# Side-chain recognition at a Roadblock/LAMTOR2 domain

The target is a Roadblock/LAMTOR2 domain-containing protein from a Candidatus Helarchaeota archaeon.

Target sequence: MRKSEVINKGKLYDRILSKIIRKMSTGSVMLLNNDGLKIAEKTCGFNDSDGIWGSANRLLNAGEHAISELSIRKSQFVNQIFESENYLLMVGPINQDISYAILSSKVNKLSLGMLRLCAQNLREQVNDVDSS

Starting minibinder sequence: MADIKYIEQDIRLSKDSEEYKEIRKNPNDPKVAEKIAKRVAKSLVKDLFGDEFDDLKMRAQFKKVSDNEFAVEVNLEDEDGRKAIIKVIIDLEE

Folding the sequences together gives this model.
């Protein structure tokens, strides 16, 4: 992959994440690679995103592990939603190389249904970028 | 468990699996779906809360949502009476 193609994908990811983060006063949206490293991130209302990144990775790993423990042929992890008193965190795979995390404060007043739609749109748009 | 109120995990069953075939054969029988959901819940509890949560009470409630979608809510209670819900959504591959 040429250096200019890598930079172009990064800008496209940032634009996709910006559409979601605009719906929030406090939250974070990120893309992660297979090694658990952050590819792209948009965060608002927090000073430090490292704790958010760690939590998203922990949930992704737990979800994948739970599926592997089933020993059911070719079953796959689709989504995981974690709800605490003040936050909703949604995580899941996008493709073989990329996963997503969406953290939303409950002050944003985004429903689980709205978050699921955001995740579906994110998955579709990132896959469009990756297939280009 | 103190911070977690609700976990939802979506999984997709392959056409090739015996579990897919059994659910298709008897779509209102909760046995296979509840077995899957309890195993998922046990794995998630171990990974997120550690190995020290012995003797969790797990109670499952099954619902056929559509021809291809089944939901099982696993209600968890520890020795101290703390509660959480793990909902497992099972999608059958078309």
């Amino acid at each position: 992959m040429r250096k200019s193609e890598v930079i172009n994908k990064g800008k496209l990811y940032d634009r996709i994440l910006s559409k979601i983060i605009r719906k929030m006063s406090t939250g974070s949206v990120m893309l992660l690679n297979n090694d658990g490293l952050k590819i792209a991130e948009k965060t608002c209302g927090f000073n430090d995103s490292d704790g958010i990144w760690g939590s998203a990775n922990r949930l992704l790993n737990a979800g994948e592990h739970a599926i592997s423990e089933l020993s059911i042929r070719k079953s796959q992890f689709v989504n995981q939603i974690f709800e605490s008193e003040n936050y909703l965190l949604m995580v899941g795979p996008i493709n073989q190389d990329i996963s997503y995390a969406i953290l939303s404060s409950k002050v944003n007043k985004l429903s689980l249904g709205m978050l699921r739609l955001c995740a579906q749109n994110l998955r579709e748009q990132v896959n469009d970028v990756d297939s280009s | 468990m103190a911070d977690i109120k609700y976990i939802e995990q979506d999984i997709r069953l392959s056409k090739d699996s015996e579990e897919y075939k059994e659910i298709r054969k008897n779509p209102n029988d909760p046995k296979v779906a509840e077995k899957i959901a309890k195993r998922v819940a046990k794995s998630l509890v171990k990974d997120l809360f550690g190995d020290e949560f012995d003797d969790l009470k797990m109670r499952a409630q099954f619902k056929k949502v559509s021809d291809n979608e089944f939901a099982v809510e696993v209600n968890l209670e520890d020795e101290d009476g703390r509660k959480a819900i793990i909902k497992v959504i099972i999608d059958l591959e078309e």

Every structure and outcome described here is computed, and none is measured.

## The binder's helices and first strand

The first variant changes the binder's glutamate 19 to arginine and leucine 48 to glutamate, and is inferior by the score to the starting design. Leu48, in the second helix, lies against target Leu59 and Ala62. Glutamate forms a salt bridge with target Arg58 but gives up Ala62, possibly a poor exchange for nonpolar packing. In the first helix, Arg19 still touches target Ile72, although binder Ile36 no longer does.

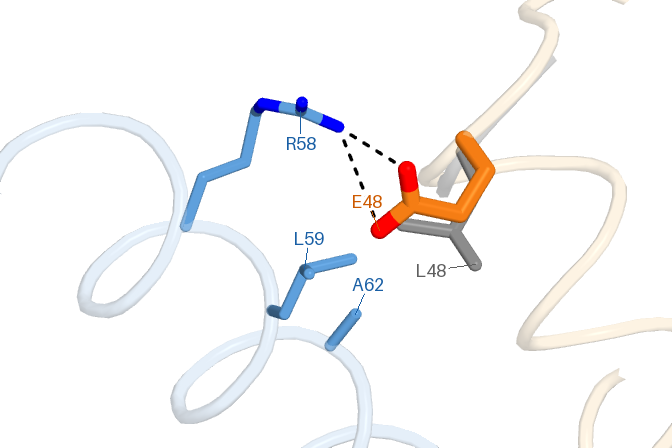
Leucine 48 to glutamate near target Arg58, Leu59 and Ala62, with the old side chain gray, the new one orange and target residues blue. Only one of the repeated predictions is pictured each time, with dashes for its possible hydrogen bonds; the text follows the consensus of the predictions, so the two can differ.

Changing glutamine 9 to arginine and aspartate 16 to tryptophan is predicted to be harmful. Gln9, on the binder's first strand, hydrogen-bonds to target Gln80 and the backbone of Gly63, while Asp16, in the following loop, forms a salt bridge with target Lys74. The variant cannot be placed reliably on the target, so no new contacts explain the result.

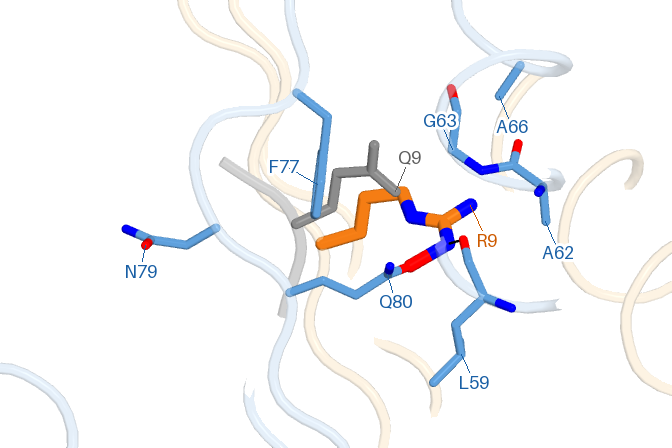
Glutamine 9 to arginine, with target Gly63, Ala66, Phe77 and Gln80.

Glutamate 19 to lysine with leucine 44 to valine gives a variant inferior by the score. Lys19 keeps the contact with target Ile72, but the shorter Val44 hardly reaches target Ala62 and Ala66, which leucine covers. Binder Ile36 and Leu48 also lose packing. Such small target residues probably need a partner long enough to reach them.

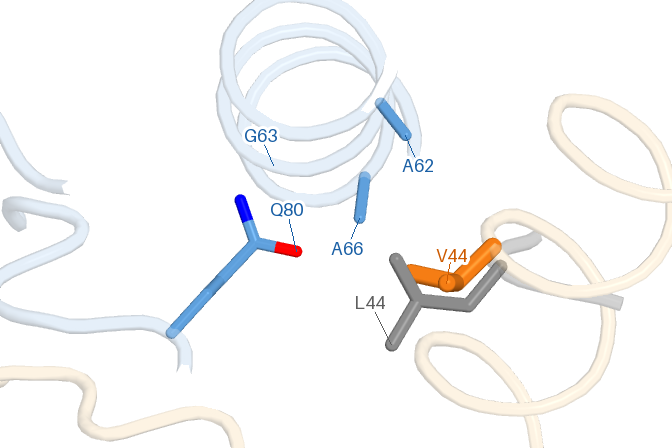
Leucine 44 to valine, opposite target Ala62 and Ala66.

Together, aspartate 10 to glutamate and isoleucine 11 to valine are predicted to be harmless, but bring no gain and are not kept. Glu10 preserves the backbone hydrogen bonds to target Val78 and Asn79 and adds a side-chain bond to Asn79. Val11 meets target Ile67 as isoleucine does, so the strand sits much as before.

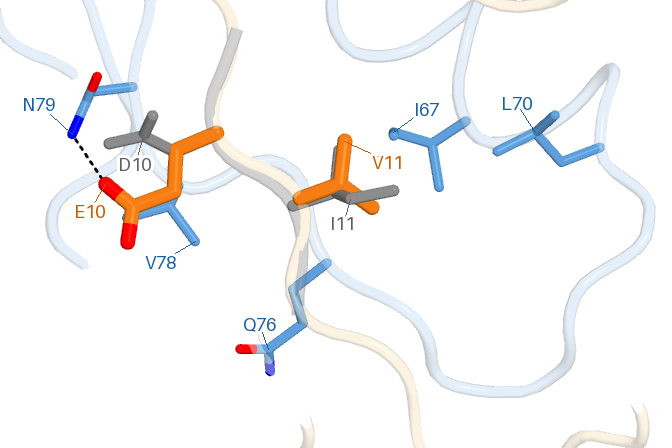
Aspartate 10 to glutamate and isoleucine 11 to valine, with target Ile67, Val78 and Asn79.

Arginine 12 to asparagine is level by the score and is set aside. The side chain stops resting on target Val78, but the backbone still bonds to target Gln76. The main chain appears to matter more here.

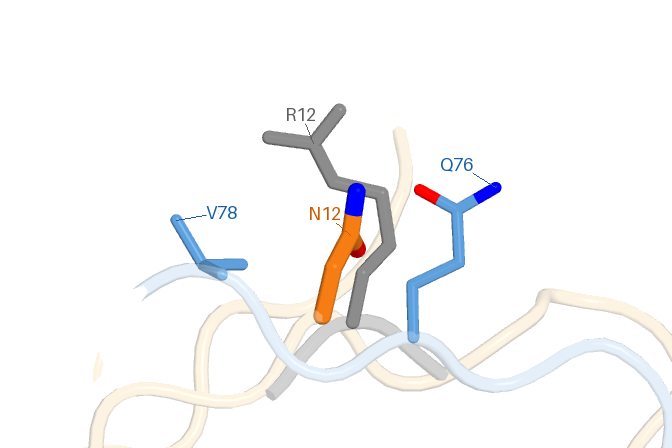
Arginine 12 to asparagine, beside target Gln76 and Val78.

The variant with glutamate 19 to glycine and serine 43 to glycine is predicted to be harmful. Their contacts with target Ile72 and Ala66, respectively, disappear, and binder Ile36 loses target Leu70 and Ile72. Glycine offers no side chain for packing and tends to destabilize helices, and either effect could contribute.

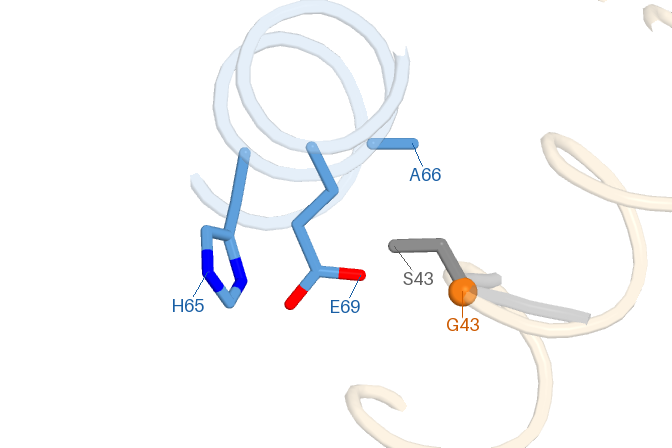
Serine 43 to glycine, near target His65, Ala66 and Glu69.

## The paired strands and the neighboring target helix

Tyrosine 6 to methionine combined with isoleucine 11 to phenylalanine is superior by the score and becomes the running best. Met6 reproduces tyrosine's backbone bonding and packing with target Glu83. Phe11 retains target Ile67 and also reaches Leu70. Fuller coverage of this hydrophobic patch is a plausible cause, though the two edits are not separated.

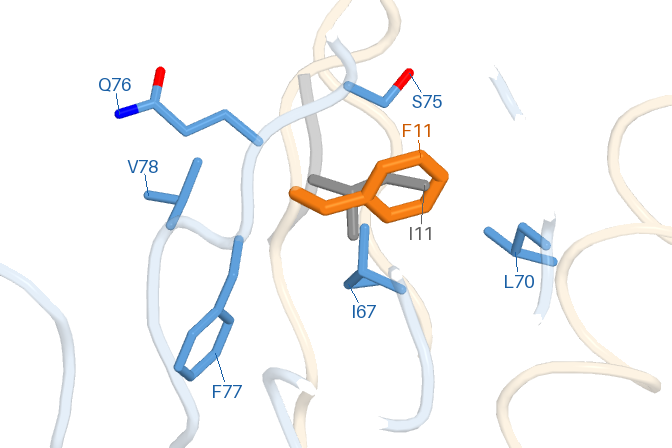
Isoleucine 11 to phenylalanine, with target Ile67, Leu70 and Phe77.

Aspartate 10 to phenylalanine with leucine 48 to lysine is far inferior by the score. Phe10 keeps aspartate's contacts with target Val78 and Asn79. Lys48, however, makes no lasting contact where leucine lies against target Arg58, Leu59 and Ala62. Lost nonpolar packing and a positive charge near Arg58 make it the likelier cause.

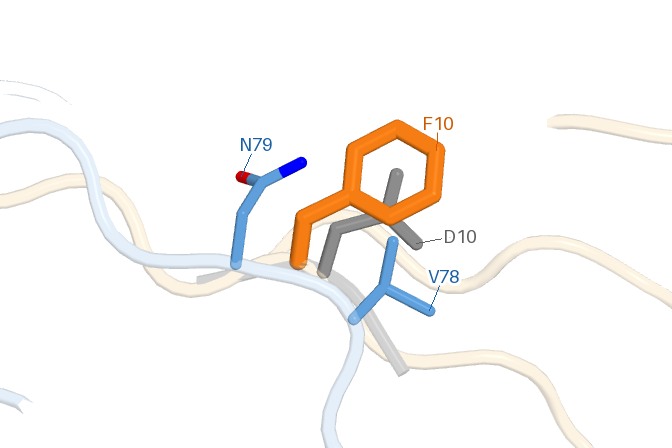
Aspartate 10 to phenylalanine, beside target Val78 and Asn79.

Changing arginine 12 to proline and glutamate 19 to aspartate is predicted to be harmful. Proline has no amide hydrogen, and the backbone pairing with target Gln76 disappears. The shorter Asp19 loses target Ile72, and binder Gln9 loses target Gly63 and Phe77. Since asparagine is tolerated at position 12, any cost there probably comes from the backbone.

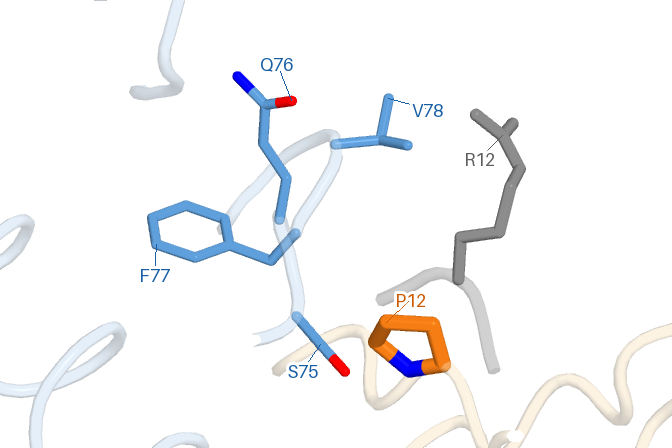
Arginine 12 to proline, alongside target Ser75, Gln76 and Val78.

A variant with glutamate 8 to asparagine and phenylalanine 11 to valine is inferior by the score. Asn8 still pairs with target Ile81 but cannot form glutamate's salt bridge to target Arg116, which binder Asp10 takes up instead. Val11 holds target Ile67 and loses Leu70. The smaller hydrophobic footprint may contribute, as may the rearranged charges.

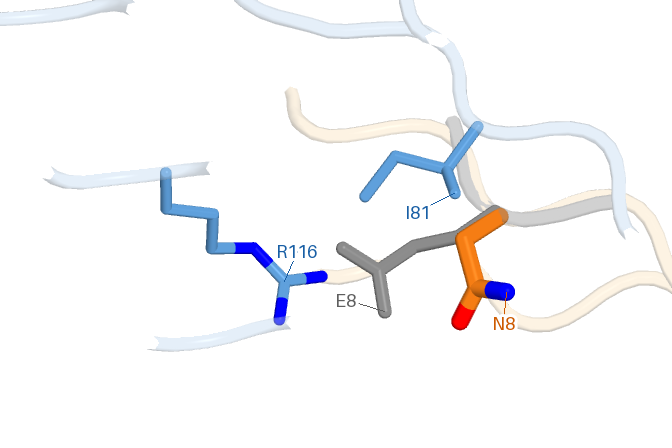
Glutamate 8 to asparagine, with target Ile81 and Arg116.

Lysine 5 to tyrosine with aspartate 47 to glutamate is predicted to be harmful. Tyr5 removes a positive charge near target Lys106 and shifts its packing from target Glu83 to Ser84, keeping the backbone bond to Glu83. Glu47, like aspartate, touches target Ala62 and hydrogen-bonds to His65. These contacts offer no clear explanation.

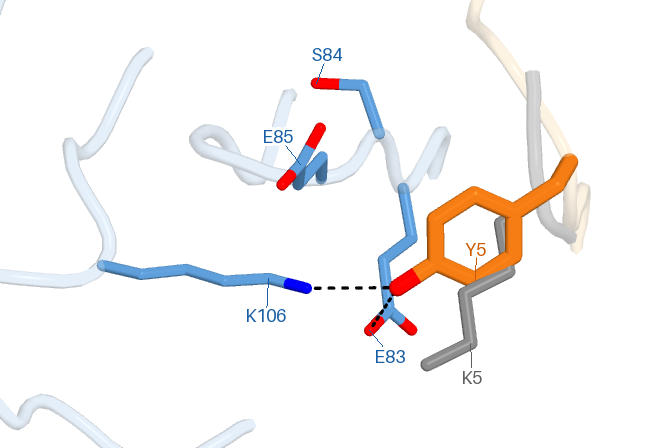
Lysine 5 to tyrosine, near target Glu83, Ser84 and Lys106.

On its own, serine 43 to proline is inferior by the score. Proline touches target Ala66 and Glu69 but lacks the hydroxyl that bonds to Glu69 in the running best. Binder Gln9 also loses its bond to target Gly63, and Asp16 its salt bridge to target Lys74. These distant losses suggest that proline distorts the second helix and shifts the fit.

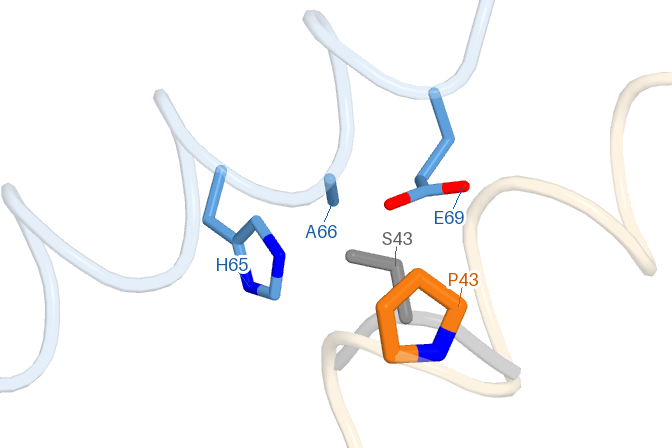
Serine 43 to proline, facing target Ala66 and Glu69.

Arginine 12 to histidine together with leucine 48 to glutamate is predicted to be very harmful. Arg12 pairs with target Gln76 and Leu48 covers target Leu59 and Ala62, but the variant yields no dependable binding geometry to compare. Suspicion falls on position 48, since every variant placing a charge there fares worse, although always alongside another edit.

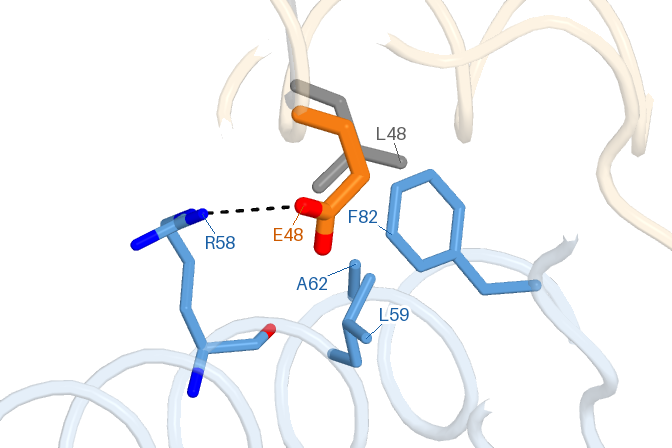
Leucine 48 to glutamate, with target Arg58, Leu59, Ala62 and Phe82.

## The first strand and its adjoining loop

Methionine 6 to arginine is predicted to be harmless, and methionine stays. Packing against target Glu83 is lost while the backbone bond to it survives. This side chain seems to matter little, which indirectly supports Phe11 as the source of the earlier gain.

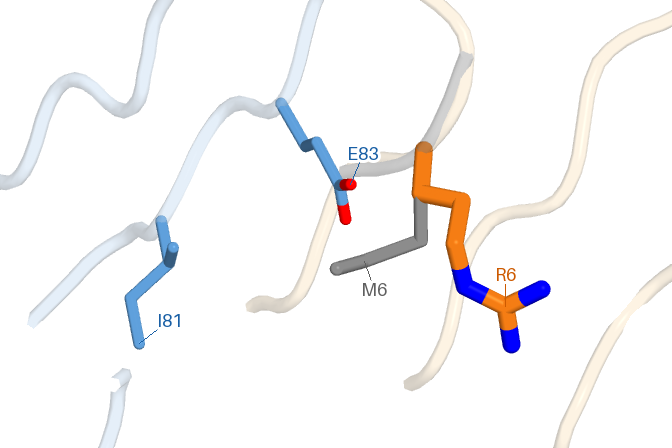
Methionine 6 to arginine, near target Ile81 and Glu83.

Glutamine 9 to alanine with arginine 39 to alanine is about equal by the score and is not carried forward. Ala9 keeps target Phe77 but loses the hydrogen bonds to Gly63 and Gln80. Ala39, in the second helix, loses those to the backbone of target Glu69 and Leu70. Either these bonds are worth little, or new contacts compensate, including binder Asp10 with target Arg116 and Phe11 with target Phe77.

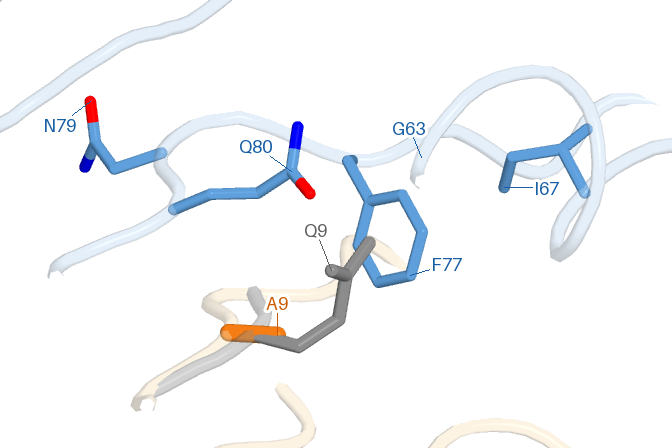
Glutamine 9 to alanine, among target Gly63, Phe77 and Gln80.

With glutamate 8 to aspartate and phenylalanine 11 to proline, the variant is far inferior by the score. The binder adopts a different pose, in which neither position holds the target. Position 8 loses target Ile81 and Arg116, and position 11 loses Ile67 and Leu70. Proline probably disrupts the pairing strand, though the shorter acid may share the blame.

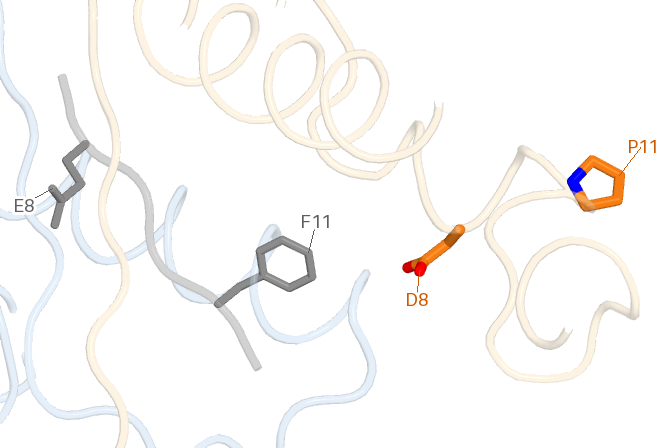
Glutamate 8 to aspartate and phenylalanine 11 to proline, with the old binder laid onto the new pose and no target residue close enough to draw.

Aspartate 10 to threonine is predicted to be helpful and enters the running best. Threonine keeps the backbone pairing with target Val78 and Asn79 and adds a side-chain hydrogen bond to Asn79, while binder Gln9 gains packing on target Gly63. Glu10 also bonds to Asn79 in a variant that brings no gain, so threonine's branched shape, which favors strands, may be what counts.

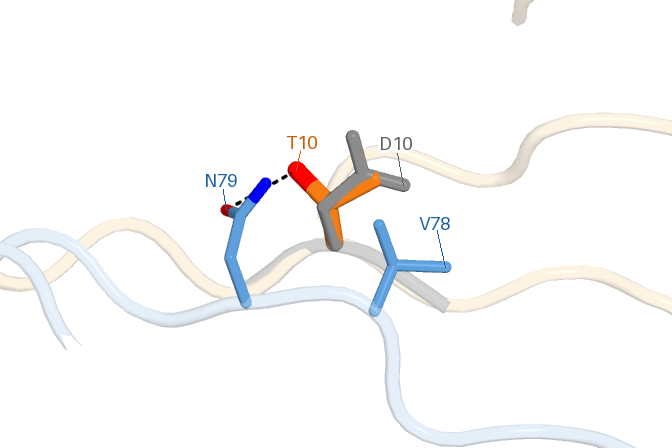
Aspartate 10 to threonine, beside target Val78 and Asn79.

Glutamine 9 to tyrosine with aspartate 16 to alanine is superior by the score, and both edits are carried forward. Tyr9 gives up glutamine's hydrogen bond to target Gln80 but bonds to the backbone of both Gly63 and Ile67. It packs among target Gly63, Ala66, Phe77 and Gln80, apparently filling the space between helix and strand. Ala16 trades the salt bridge with target Lys74 for contact with Arg73.

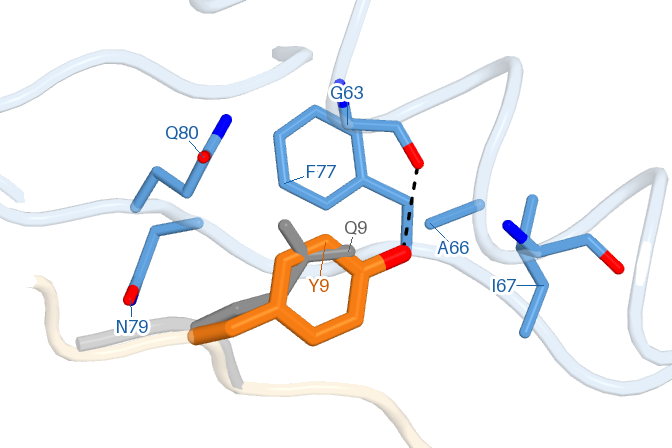
Glutamine 9 to tyrosine, among target Gly63, Ala66, Ile67, Phe77 and Gln80.

Alanine 16 to glutamate leaves the score essentially unchanged, so alanine remains. Glutamate exchanges the contact with target Arg73 for a restored salt bridge to Lys74, and binder Lys5 gains one with target Glu83. The loop's charge therefore seems unimportant, which points to Tyr9 as the main source of the preceding gain.

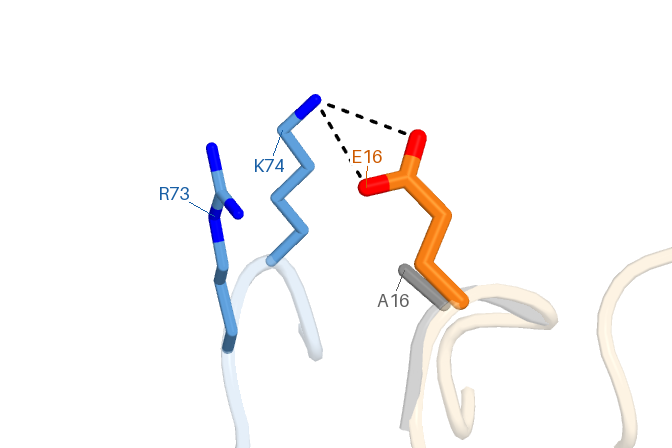
Alanine 16 to glutamate, near target Arg73 and Lys74.

## The interface as a whole

The best design carries tyrosine 6 to methionine, glutamine 9 to tyrosine, aspartate 10 to threonine, isoleucine 11 to phenylalanine and aspartate 16 to alanine. It is far superior by the score to the starting design, and its interface is predicted with confidence.

Final sequence: MADIKMIEYTFRLSKASEEYKEIRKNPNDPKVAEKIAKRVAKSLVKDLFGDEFDDLKMRAQFKKVSDNEFAVEVNLEDEDGRKAIIKVIIDLEE

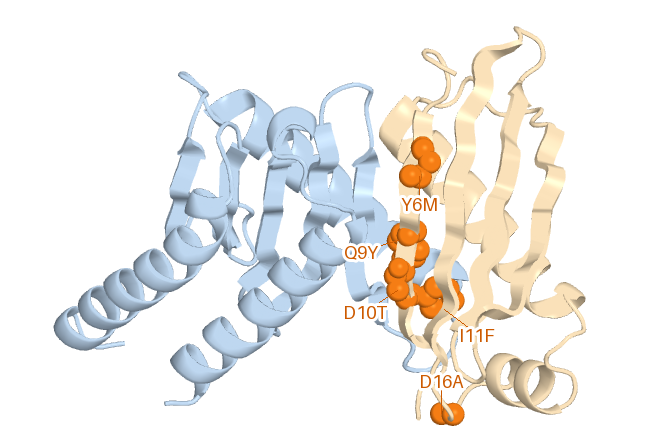
The final complex, with the target pale blue, the binder pale orange and side chains that differ from the start as orange spheres.

The predictions favor a binder strand whose positions 6, 8, 10 and 12 pair through the backbone with the target strand from Gln76 to Glu83. On that strand, they favor tyrosine at 9, reaching the backbone of the target helix, threonine at 10 beside target Asn79, and phenylalanine at 11 over target Ile67 and Leu70. Glu8 is worth retaining opposite target Arg116, though it is never tested alone. Binder positions 6, 12 and 16 tolerate some variety.

In the binder's helices, the predictions favor keeping leucines at 44 and 48 against target Leu59, Ala62 and Ala66, along with Ser43 and the Glu19 that touches target Ile72. Most of this evidence comes from paired edits. They disfavor charge at 48, a shorter side chain at 44, glycine in the contacting helices, and proline in the pairing strand or second helix. Overall, this target appears to reward intact strand pairing and close nonpolar packing more than extra salt bridges.